User: Which surface of the pentapeptide repeat-containing protein from Nostocales does this nanobody cover? I have two sequences, each numbered sequentially along its chain.

Target: MQAAEFSNANMELTNFTGADLRGAILSASVMTKSNLHKADLTNAMVDQVNLTGADLSDAVLKEALLFRATFNNVNITGADFTDAILDKAQIKELCQKASGVNSKTNVETRNSLGCR

Starting nanobody: QVQLQESGGGLVQAGGSLTLSCAVSGLNSDYWIMGWFRQAPGKEREFVAAILAAYGLTYYTDSVKGRFTISRDNAKNTVFLQMNSLKPEDTAVYYCAARGFRFGFRSFVRGSPAYWGQGTQVTVSS

Structure prediction before any mutation:
């Protein structure tokens, strides 16, 4: 299968706007301040990724593996986290900043995280 | 080439226990979903339990929660299903199954694993 392999990579400030990252292996990479606006991360391995300051607005993260990823100062407006694998602390943190509706899937970010 | 082989099935009285094993070969990554399905006579095959190998995360169908435990022995490439407090309704052929994580765990649970074992019979007498 054709999935991008970026594990342990330094991808700080990288522009992934609109990128097709479905099934990508990003484990343990540095993606600080990267632009993932409208990126498709469906079924991606995003575990242990440092996303501090990244732009995930309007991204699709359906069924993505996000265990131990870091979300400090991340923009998640309109991101779709449907069935993403997150722990309870990550969900609590993301719910504090969740807003908007995904332009591709029409799913509310808050609903996708199960916030309330 | 991925190969799955179940063992450990048999006849057991209600309230008893069994451990099923699935020998796994051909998997080269910890980003696999592995698990168990079962098919009772005259019924469709149904999801029982799954494990995401990388983090040991487990998922169970409601009817087996608290009674069944799925686990993996990485050193021996074996997936286990410990079945306790068995009931006659647990009688079925049990199948080991696997699918790459990138293809979706929802598809796995809905019965679309990429690889299947040949099955092992579990019979629970009342």
């Amino acid at each position: 299968m054709q999935a991008a392999e970026f594990s342990n990579a330094n991808m700080e400030l990288t522009n992934f706007t609109g990128a097709d990252l479905r099934g990508a292996i990003l484990s343990a990479s540095v993606m600080t301040k990267s632009n993932l606006h409208k990126a498709d991360l469906t079924n991606a391995m995003v575990d242990q990724v440092n996303l501090t300051g990244a732009d995930l607005s309007d991204a699709v993260l359906k069924e993505a593996l996000l265990f131990r990823a870091t979300f400090n100062n991340v923009n998640i407006t309109g991101a779709d986290f449907t069935d993403a694998i997150l722990d309870k602390a990550q969900i609590k943190e993301l719910c504090q900043k969740a807003s908007g509706v995904n332009s591709k899937t029409n799913v509310e970010t808050r609903n996708s995280l199960g916030c309330r | 080439q991925v190969q799955l082989q179940e063992s450990g099935g048999g006849l057991v009285q209600a309230g008893g226990s069994l451990t099923l094993s699935c020998a796994v070969s051909g998997l080269n990554s910890d980003y696999w979903i592995m698990g168990w399905f079962r098919q009772a006579p005259g019924k469709e095959r149904e999801f029982v339990a799954a494990i995401l190998a990388a983090y040991g995360l487990t998922y169970y169908t409601d009817s087996v929660k608290g009674r069944f435990t799925i686990s993996r022995d990485n050193a021996k490439n074996t997936v286990f299903l410990q079945m306790n407090s068995l009931k006659p309704e647990d009688t079925a052929v049990y199948y080991c199954a696997a699918r790459g994580f990138r293809f979706g765990f929802r598809s796995f649970v809905r019965g679309s694993p990429a690889y299947w074992g040949q099955g092992t019979q579990v019979t629970v007498s009342s």

Reply: It covers a patch of target loops that mixes greasy residues (Ile25, Met45, Leu65, Phe67, Ile85) with polar and acidic ones (Ser27, Asn43, Asp47, Gln48, Glu63, Asp83). Everything said here about structure and binding is computed; none of it has been measured. In the starting model, binder Tyr31 and Tyr55 combine hydrogen bonds with packing, and Phe101 fills a greasy pocket around target Met45, Leu65 and Ile85. Binder Arg106 pairs its charge with target Asp83, and the starting design is the first incumbent.

User: Take Tyr31Arg in CDR1 with Arg106Ala in CDR3. How does that variant fare?

Reply: It ranks far worse than the incumbent, which stays. The old Tyr31 hydrogen-bonds to target Ser27 and Asp47 and lies against Met45, Asp47 and Leu65. The old Arg106 rests on Glu63 and forms a salt bridge with Asp83. The model cannot settle on a placement for the variant, so there are no new contacts to compare. Alanine is small and uncharged, so losing the salt bridge probably contributes, but the two mutations can't be separated.

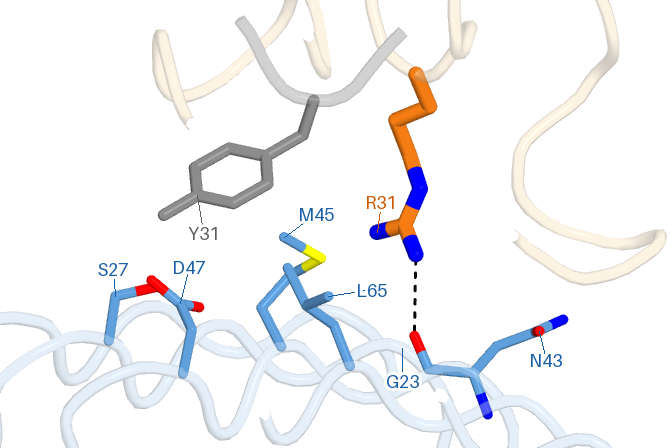
Tyr31Arg beside target Ser27, Met45, Asp47 and Leu65, with the old side chain gray, the new one orange and the target's residues blue. Here and below, any dashes link polar atoms that lie close in one sampled model; the text counts only contacts that most of the models share.

User: What about Leu57Tyr in CDR2 together with Arg102Tyr in CDR3?

Reply: That pair is predicted to bind worse, and the incumbent remains. Leu57 originally packs against target Phe67; as tyrosine it leaves Phe67 and leans on Ile85. At position 102, the tyrosine keeps the arginine's contacts with target Ala3 and Gly23. The visible change is therefore at 57, where the bulkier, more polar side chain may suit the spot by Phe67 less well. Still, the pairing leaves open how much Arg102Tyr costs.

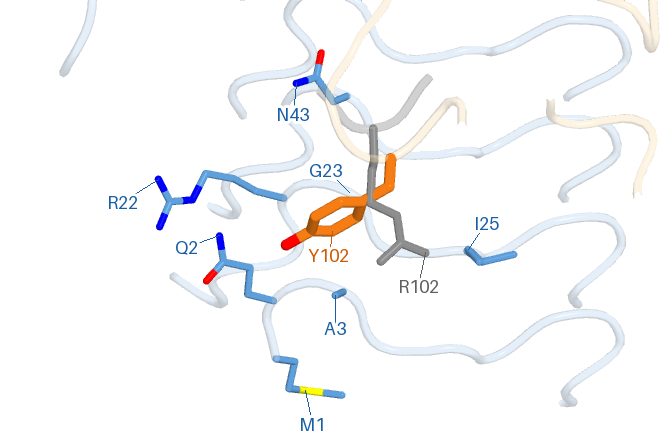
Arg102Tyr near target Ala3, Gly23, Ile25 and Asn43.

User: Now three at once: Leu52Tyr and Tyr59Gly in CDR2, and Arg102Trp in CDR3.

Reply: This variant is expected to reduce affinity by a large margin, so it is not carried forward. In the incumbent, Leu52 only grazes target Leu65 and Ile85, and Tyr59 only grazes Ile85, while Arg102 sits against Ala3 and Gly23. None of the replacements has a dependable position in the model. Tryptophan's bulk may be hard to fit at 102, but with three mutations together the blame can't be assigned.

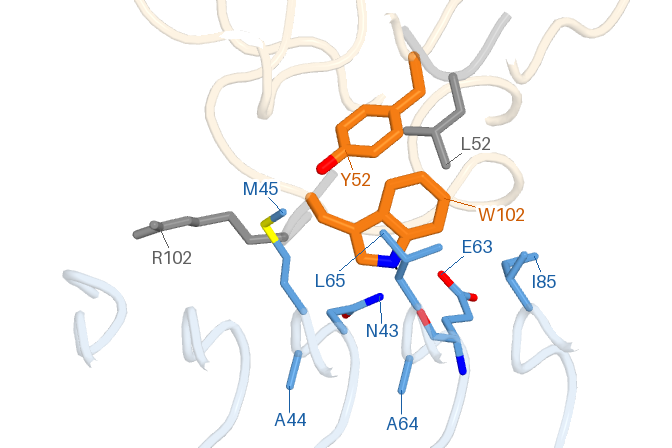
Arg102Trp and Leu52Tyr near target Asn43, Met45, Leu65 and Ile85.

User: Staying in CDR3, what do Gly104Lys and Arg106Tyr do?

Reply: Together they are expected to hurt badly, and the incumbent holds. Gly104 lightly brushes target Asn43 and Glu63, a tight spot next to the acidic side of the patch. Arg106 provides the contact with Glu63 and the salt bridge to Asp83. The variant has no trustworthy pose, so what the lysine does is unknown. One likely factor is that tyrosine, being uncharged, can't replace the salt bridge.

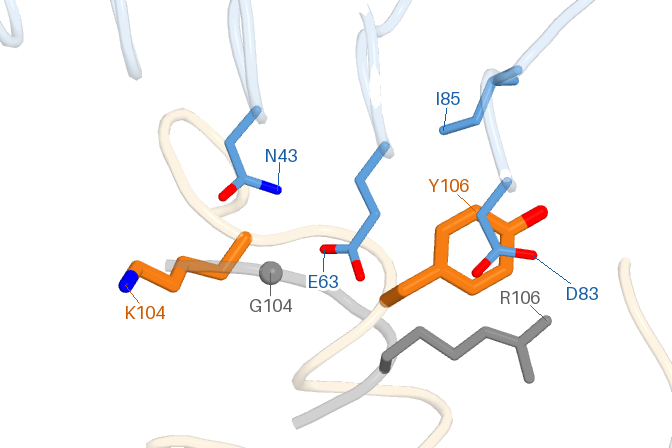
Arg106Tyr and Gly104Lys near target Asn43, Glu63, Asp83 and Ile85.

User: And if both interface tyrosines shrink, with Tyr31Thr in CDR1 and Tyr55Asn in CDR2?

Reply: The variant ranks far worse, leaving the incumbent in place. Tyr31 loses its role at target Ser27, Met45, Asp47 and Leu65. Tyr55 hydrogen-bonds to Asp47 and Gln48 while packing on Asp47, Leu65 and Phe67. Threonine and asparagine are polar but lack an aromatic ring, so they probably give up much of that packing. The model finds no reliable arrangement for them, and the two losses can't be weighed separately.

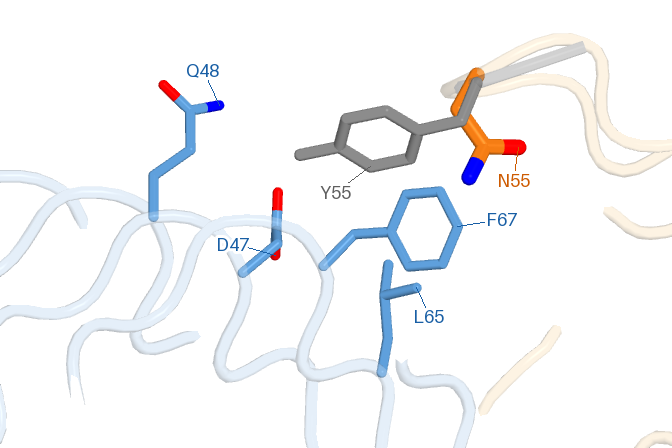
Tyr55Asn, laid onto the earlier design's pose, beside target Asp47, Gln48, Leu65 and Phe67.

User: What happens with Asp30Asn in CDR1 and Val109Leu in CDR3?

Reply: This variant ranks better and becomes the new incumbent, so both mutations are carried forward. Neither position makes a steady contact with the target, before or after. Asparagine removes a negative charge and leucine adds a little greasy bulk, but the contacts don't explain the gain. Nor can it be credited to one mutation over the other.

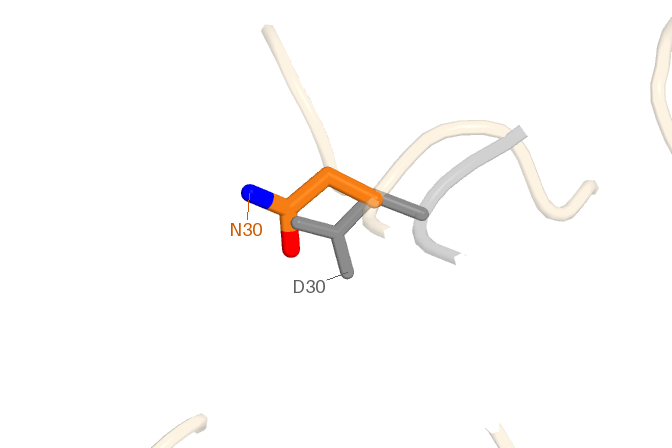
Asp30Asn in CDR1, with no target residue close enough to be drawn.

User: On that background, consider Leu52Phe in CDR2 with Phe101Arg in CDR3.

Reply: It is predicted to bind worse, and the incumbent stays. Position 52 keeps its contact with target Leu65 as phenylalanine. Position 101 changes much more: the old phenylalanine packs on Met45, Ala64, Leu65 and Ile85, whereas the arginine merely skims Ala3 and Gly23. The binder shifts, and its Phe103 partly fills in, packing on Met45 and Ala64 with a backbone hydrogen bond to Asn43. Tyr31 loses its hydrogen bond to Ser27. A charged arginine is probably a poor match for the greasy pocket that Phe101 occupied.

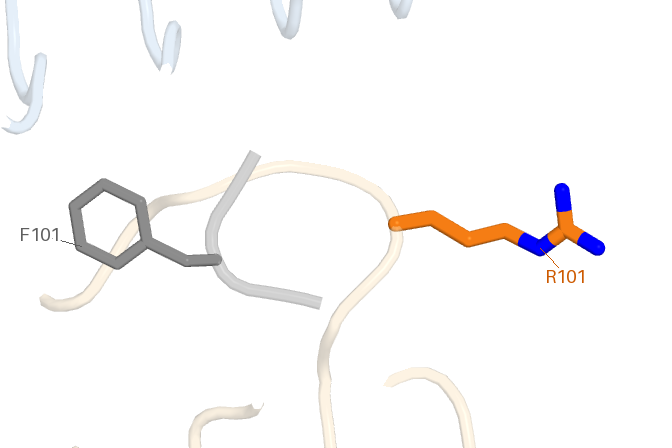
Phe101Arg, with the old binder laid onto the new pose and no target residue close enough to be drawn.

User: What about Tyr55Pro in CDR2 with Phe101Met and Arg106Tyr in CDR3?

Reply: This one ranks far worse, so nothing is carried forward. All three mutations fall on working contacts. Tyr55 holds target Asp47 and Gln48 by hydrogen bonds and packs on Asp47, Leu65, Phe67 and Arg68. Phe101 fills the pocket formed by Met45, Ala64, Leu65 and Ile85. Arg106 touches Glu63 and Asp83, with a salt bridge to Asp83 and a backbone hydrogen bond to Glu63. The new interface can't be modelled with any certainty. Proline lacks tyrosine's polar group and aromatic ring, a plausible part of the loss, but the shares remain unknown.

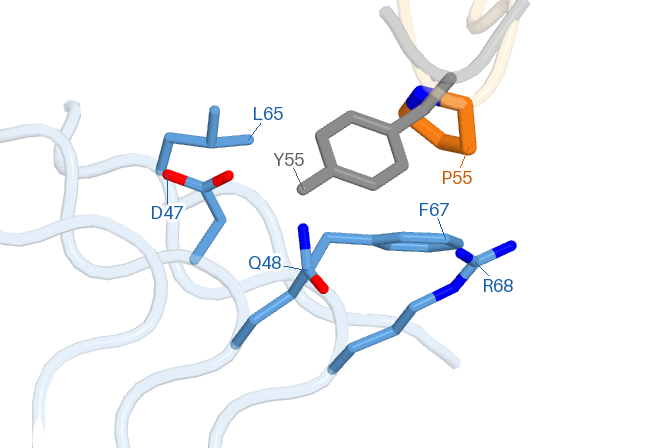
Tyr55Pro, laid onto the earlier design's pose, near target Asp47, Gln48, Leu65, Phe67 and Arg68.

User: Try Tyr55Arg in CDR2 alongside Phe105Leu in CDR3.

Reply: The pair is expected to reduce affinity sharply, and the incumbent is unchanged. Tyr55 again gives up its mixed role at target Asp47, Gln48, Leu65, Phe67 and Arg68. Phe105 contributes a backbone hydrogen bond to Glu63. No firm pose emerges for either new residue. Arginine would bring positive charge close to target Arg68, which may be unfavorable, though this variant alone doesn't show which mutation does the damage.

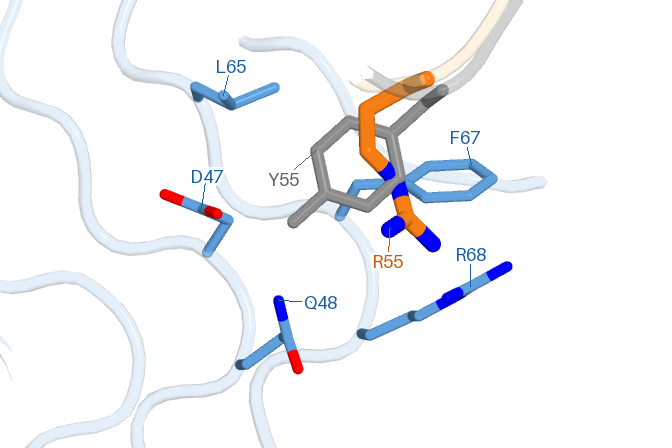
Tyr55Arg, laid onto the earlier design's pose, beside target Asp47, Gln48, Leu65, Phe67 and Arg68.

User: Phe105Leu also appears with Leu57Ile in CDR2. How does that combination do?

Reply: It is expected to help, and it becomes the incumbent with both mutations kept. Isoleucine at 57 still packs on target Phe67, as leucine did. Leucine at 105 keeps the backbone hydrogen bond to Glu63. Both swaps stay greasy, which fits the preserved contacts but doesn't explain the improvement. The result does show that Phe105Leu can be tolerated, so Tyr55Arg becomes the likelier culprit in the previous variant.

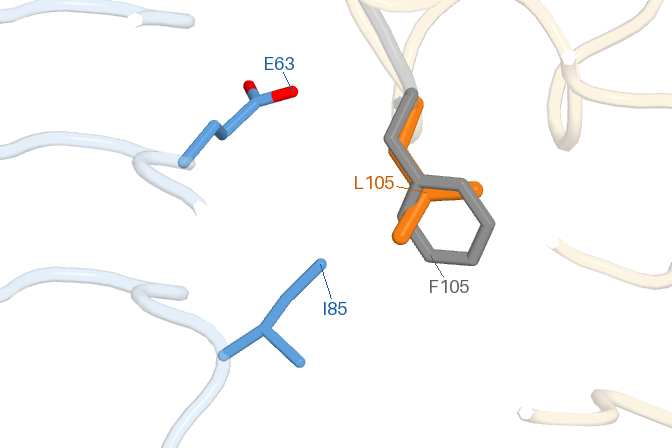
Phe105Leu near target Glu63 and Ile85.

User: Next, Ser29Phe in CDR1 and Pro113Ala in CDR3.

Reply: The variant ranks better and takes over as the incumbent, carrying both mutations forward. Neither residue steadily touches the target before or after the change. Nearby, however, Tyr31 loses its hydrogen bond to target Ser27 and gains packing on Ile25. The larger, greasy Phe29 may influence Tyr31 indirectly, but that is only an inference, and the pair can't be split.

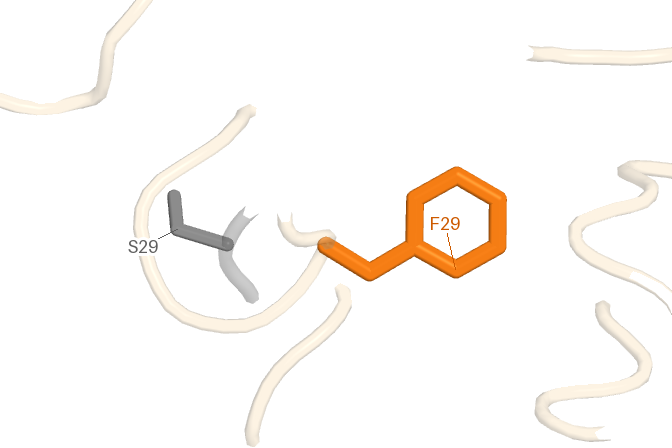
Ser29Phe in CDR1, with no target residue close enough to be drawn.

User: What if CDR3 takes Phe101Ile and Phe103Trp?

Reply: That variant is predicted to bind worse, and the incumbent stands. Phe101 packs on target Asn43, Met45, Leu65 and Ile85; isoleucine keeps only Met45. Position 103 grazes Asn43 both as phenylalanine and as tryptophan. Elsewhere, Tyr31 loses its packing on Ile25, and Arg102 loses a backbone hydrogen bond to Asn43. Isoleucine is smaller and has no aromatic ring, so it probably fills the pocket less completely.

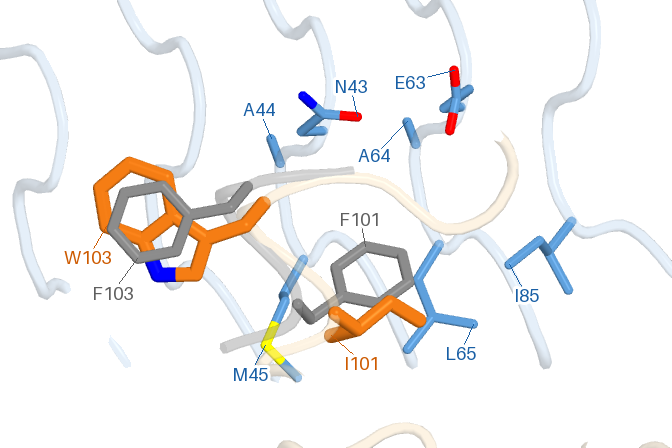
Phe101Ile and Phe103Trp near target Asn43, Met45, Ala64, Leu65 and Ile85.

User: Tyr55Arg returns here, now with Ile57Pro, both in CDR2.

Reply: It ranks worse and is not kept. This time the arginine can be placed: it hydrogen-bonds to target Gln48 and packs on Gln48 and Arg68, but tyrosine's contacts with Asp47, Leu65 and Phe67 disappear. Its positive charge also sits near that of Arg68, a likely source of repulsion. Proline at 57 keeps Phe67 and adds Ile85.

Further away, Tyr31 gains a hydrogen bond to Ser7 and Phe101 gains packing on Ala44. Against that, Leu105 and Arg106 lose their backbone hydrogen bonds to Glu63, and Arg106 no longer packs there.

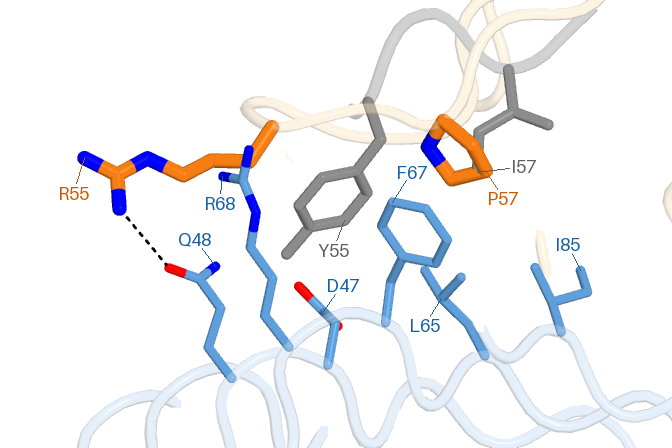
Tyr55Arg and Ile57Pro near target Asp47, Gln48, Leu65, Phe67, Arg68 and Ile85.

User: Does a larger aromatic suit position 101? Consider Phe101Trp with Gly104Ser.

Reply: The predictions put this variant far worse, and the incumbent remains. Phe101 packs on target Asn43, Met45, Leu65 and Ile85, while Gly104 just skims Asn43 and Glu63. Neither replacement gets a dependable position. Tryptophan keeps the aromatic character but is larger, so it may not fit the pocket. Serine at 104 adds bulk too, and its share can't be separated.

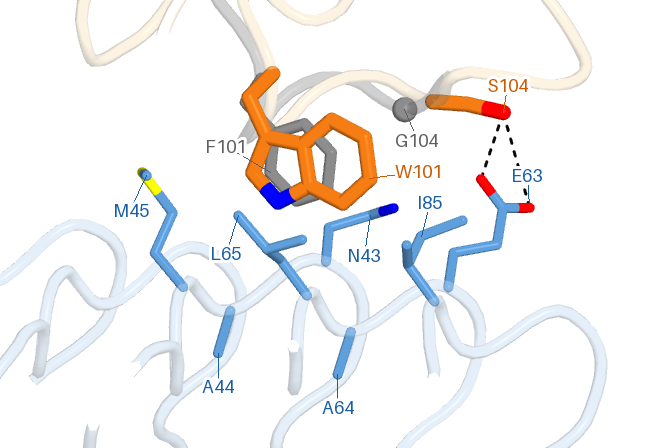
Phe101Trp and Gly104Ser near target Asn43, Met45, Glu63, Leu65 and Ile85.

User: Now three CDR3 mutations: Arg99Ser, Gly100Pro and Ser112Gly.

Reply: Together they are expected to enhance affinity, and all three enter the new incumbent. None of these positions steadily contacts the target, before or after. The set removes one positive charge and changes residues that can affect loop flexibility, but the contacts give no reason for the gain. It belongs to the trio as a whole.

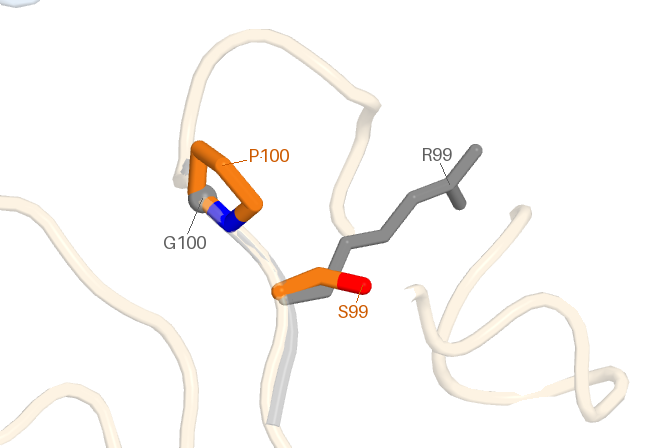
Arg99Ser and Gly100Pro in CDR3, with no target residue close enough to be drawn.

User: And Gly104Tyr with Leu105Pro, again in CDR3?

Reply: This pair ranks far worse, so the incumbent is retained. Tyr104 does gain contact, packing on target Asn43 and Glu63 where glycine only brushed them, and Leu52 now packs on Leu65. Pro105, however, loses the backbone hydrogen bond to Glu63. Proline's backbone is less able to hydrogen-bond, which may outweigh the added packing.

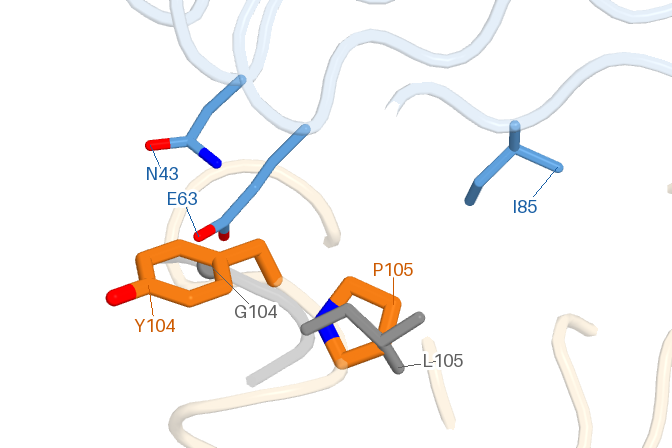
Leu105Pro and Gly104Tyr near target Asn43, Glu63 and Ile85.

User: Which design stands at the end, and what does this target want from a binder?

Reply: The best design combines Ser29Phe, Asp30Asn, Leu57Ile, Arg99Ser, Gly100Pro, Phe105Leu, Val109Leu, Ser112Gly and Pro113Ala. It ranks far better than the starting nanobody.

Final nanobody: QVQLQESGGGLVQAGGSLTLSCAVSGLNFNYWIMGWFRQAPGKEREFVAAILAAYGITYYTDSVKGRFTISRDNAKNTVFLQMNSLKPEDTAVYYCAASPFRFGLRSFLRGGAAYWGQGTQVTVSS

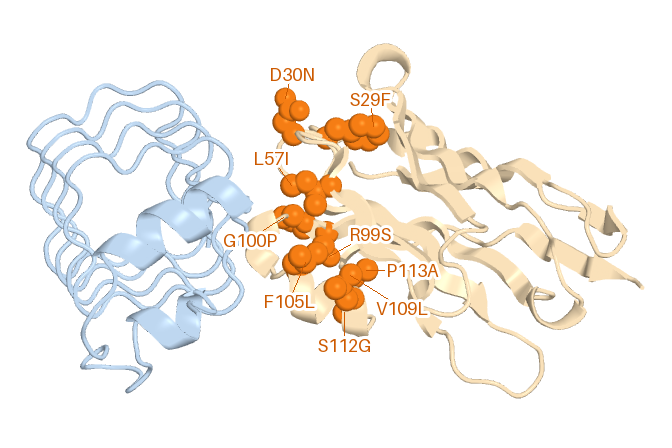
The whole final complex, with the target pale blue, the binder pale orange and the side chains that differ from the start shown as orange spheres.

The predictions favor phenylalanine at binder position 101, filling the pocket around target Met45, Leu65 and Ile85. Arginine, isoleucine, methionine and tryptophan all appear in losing variants, though always with other mutations. At 55 they favor tyrosine, which hydrogen-bonds to Asp47 and Gln48 and packs on Leu65 and Phe67; asparagine, proline and arginine all accompany losses. Arginine at 106 suits acidic Glu63 and Asp83, and no variant that removes it does well.

Tyrosine at 31 also looks worth keeping, though its partners shift between models and its replacements were never tested alone. Position 57 favors a compact, greasy side chain against Phe67. Position 105 accepts leucine while its backbone hydrogen bond to Glu63 survives; proline there is best avoided. Glycine at 104 is the cautious choice, since lysine, serine and tyrosine all coincide with large losses. Arginine at 102 is favored more tentatively, because tyrosine keeps its contacts yet still comes with a worse ranking. Finally, changes away from the contacts can accompany gains, but these models don't show why.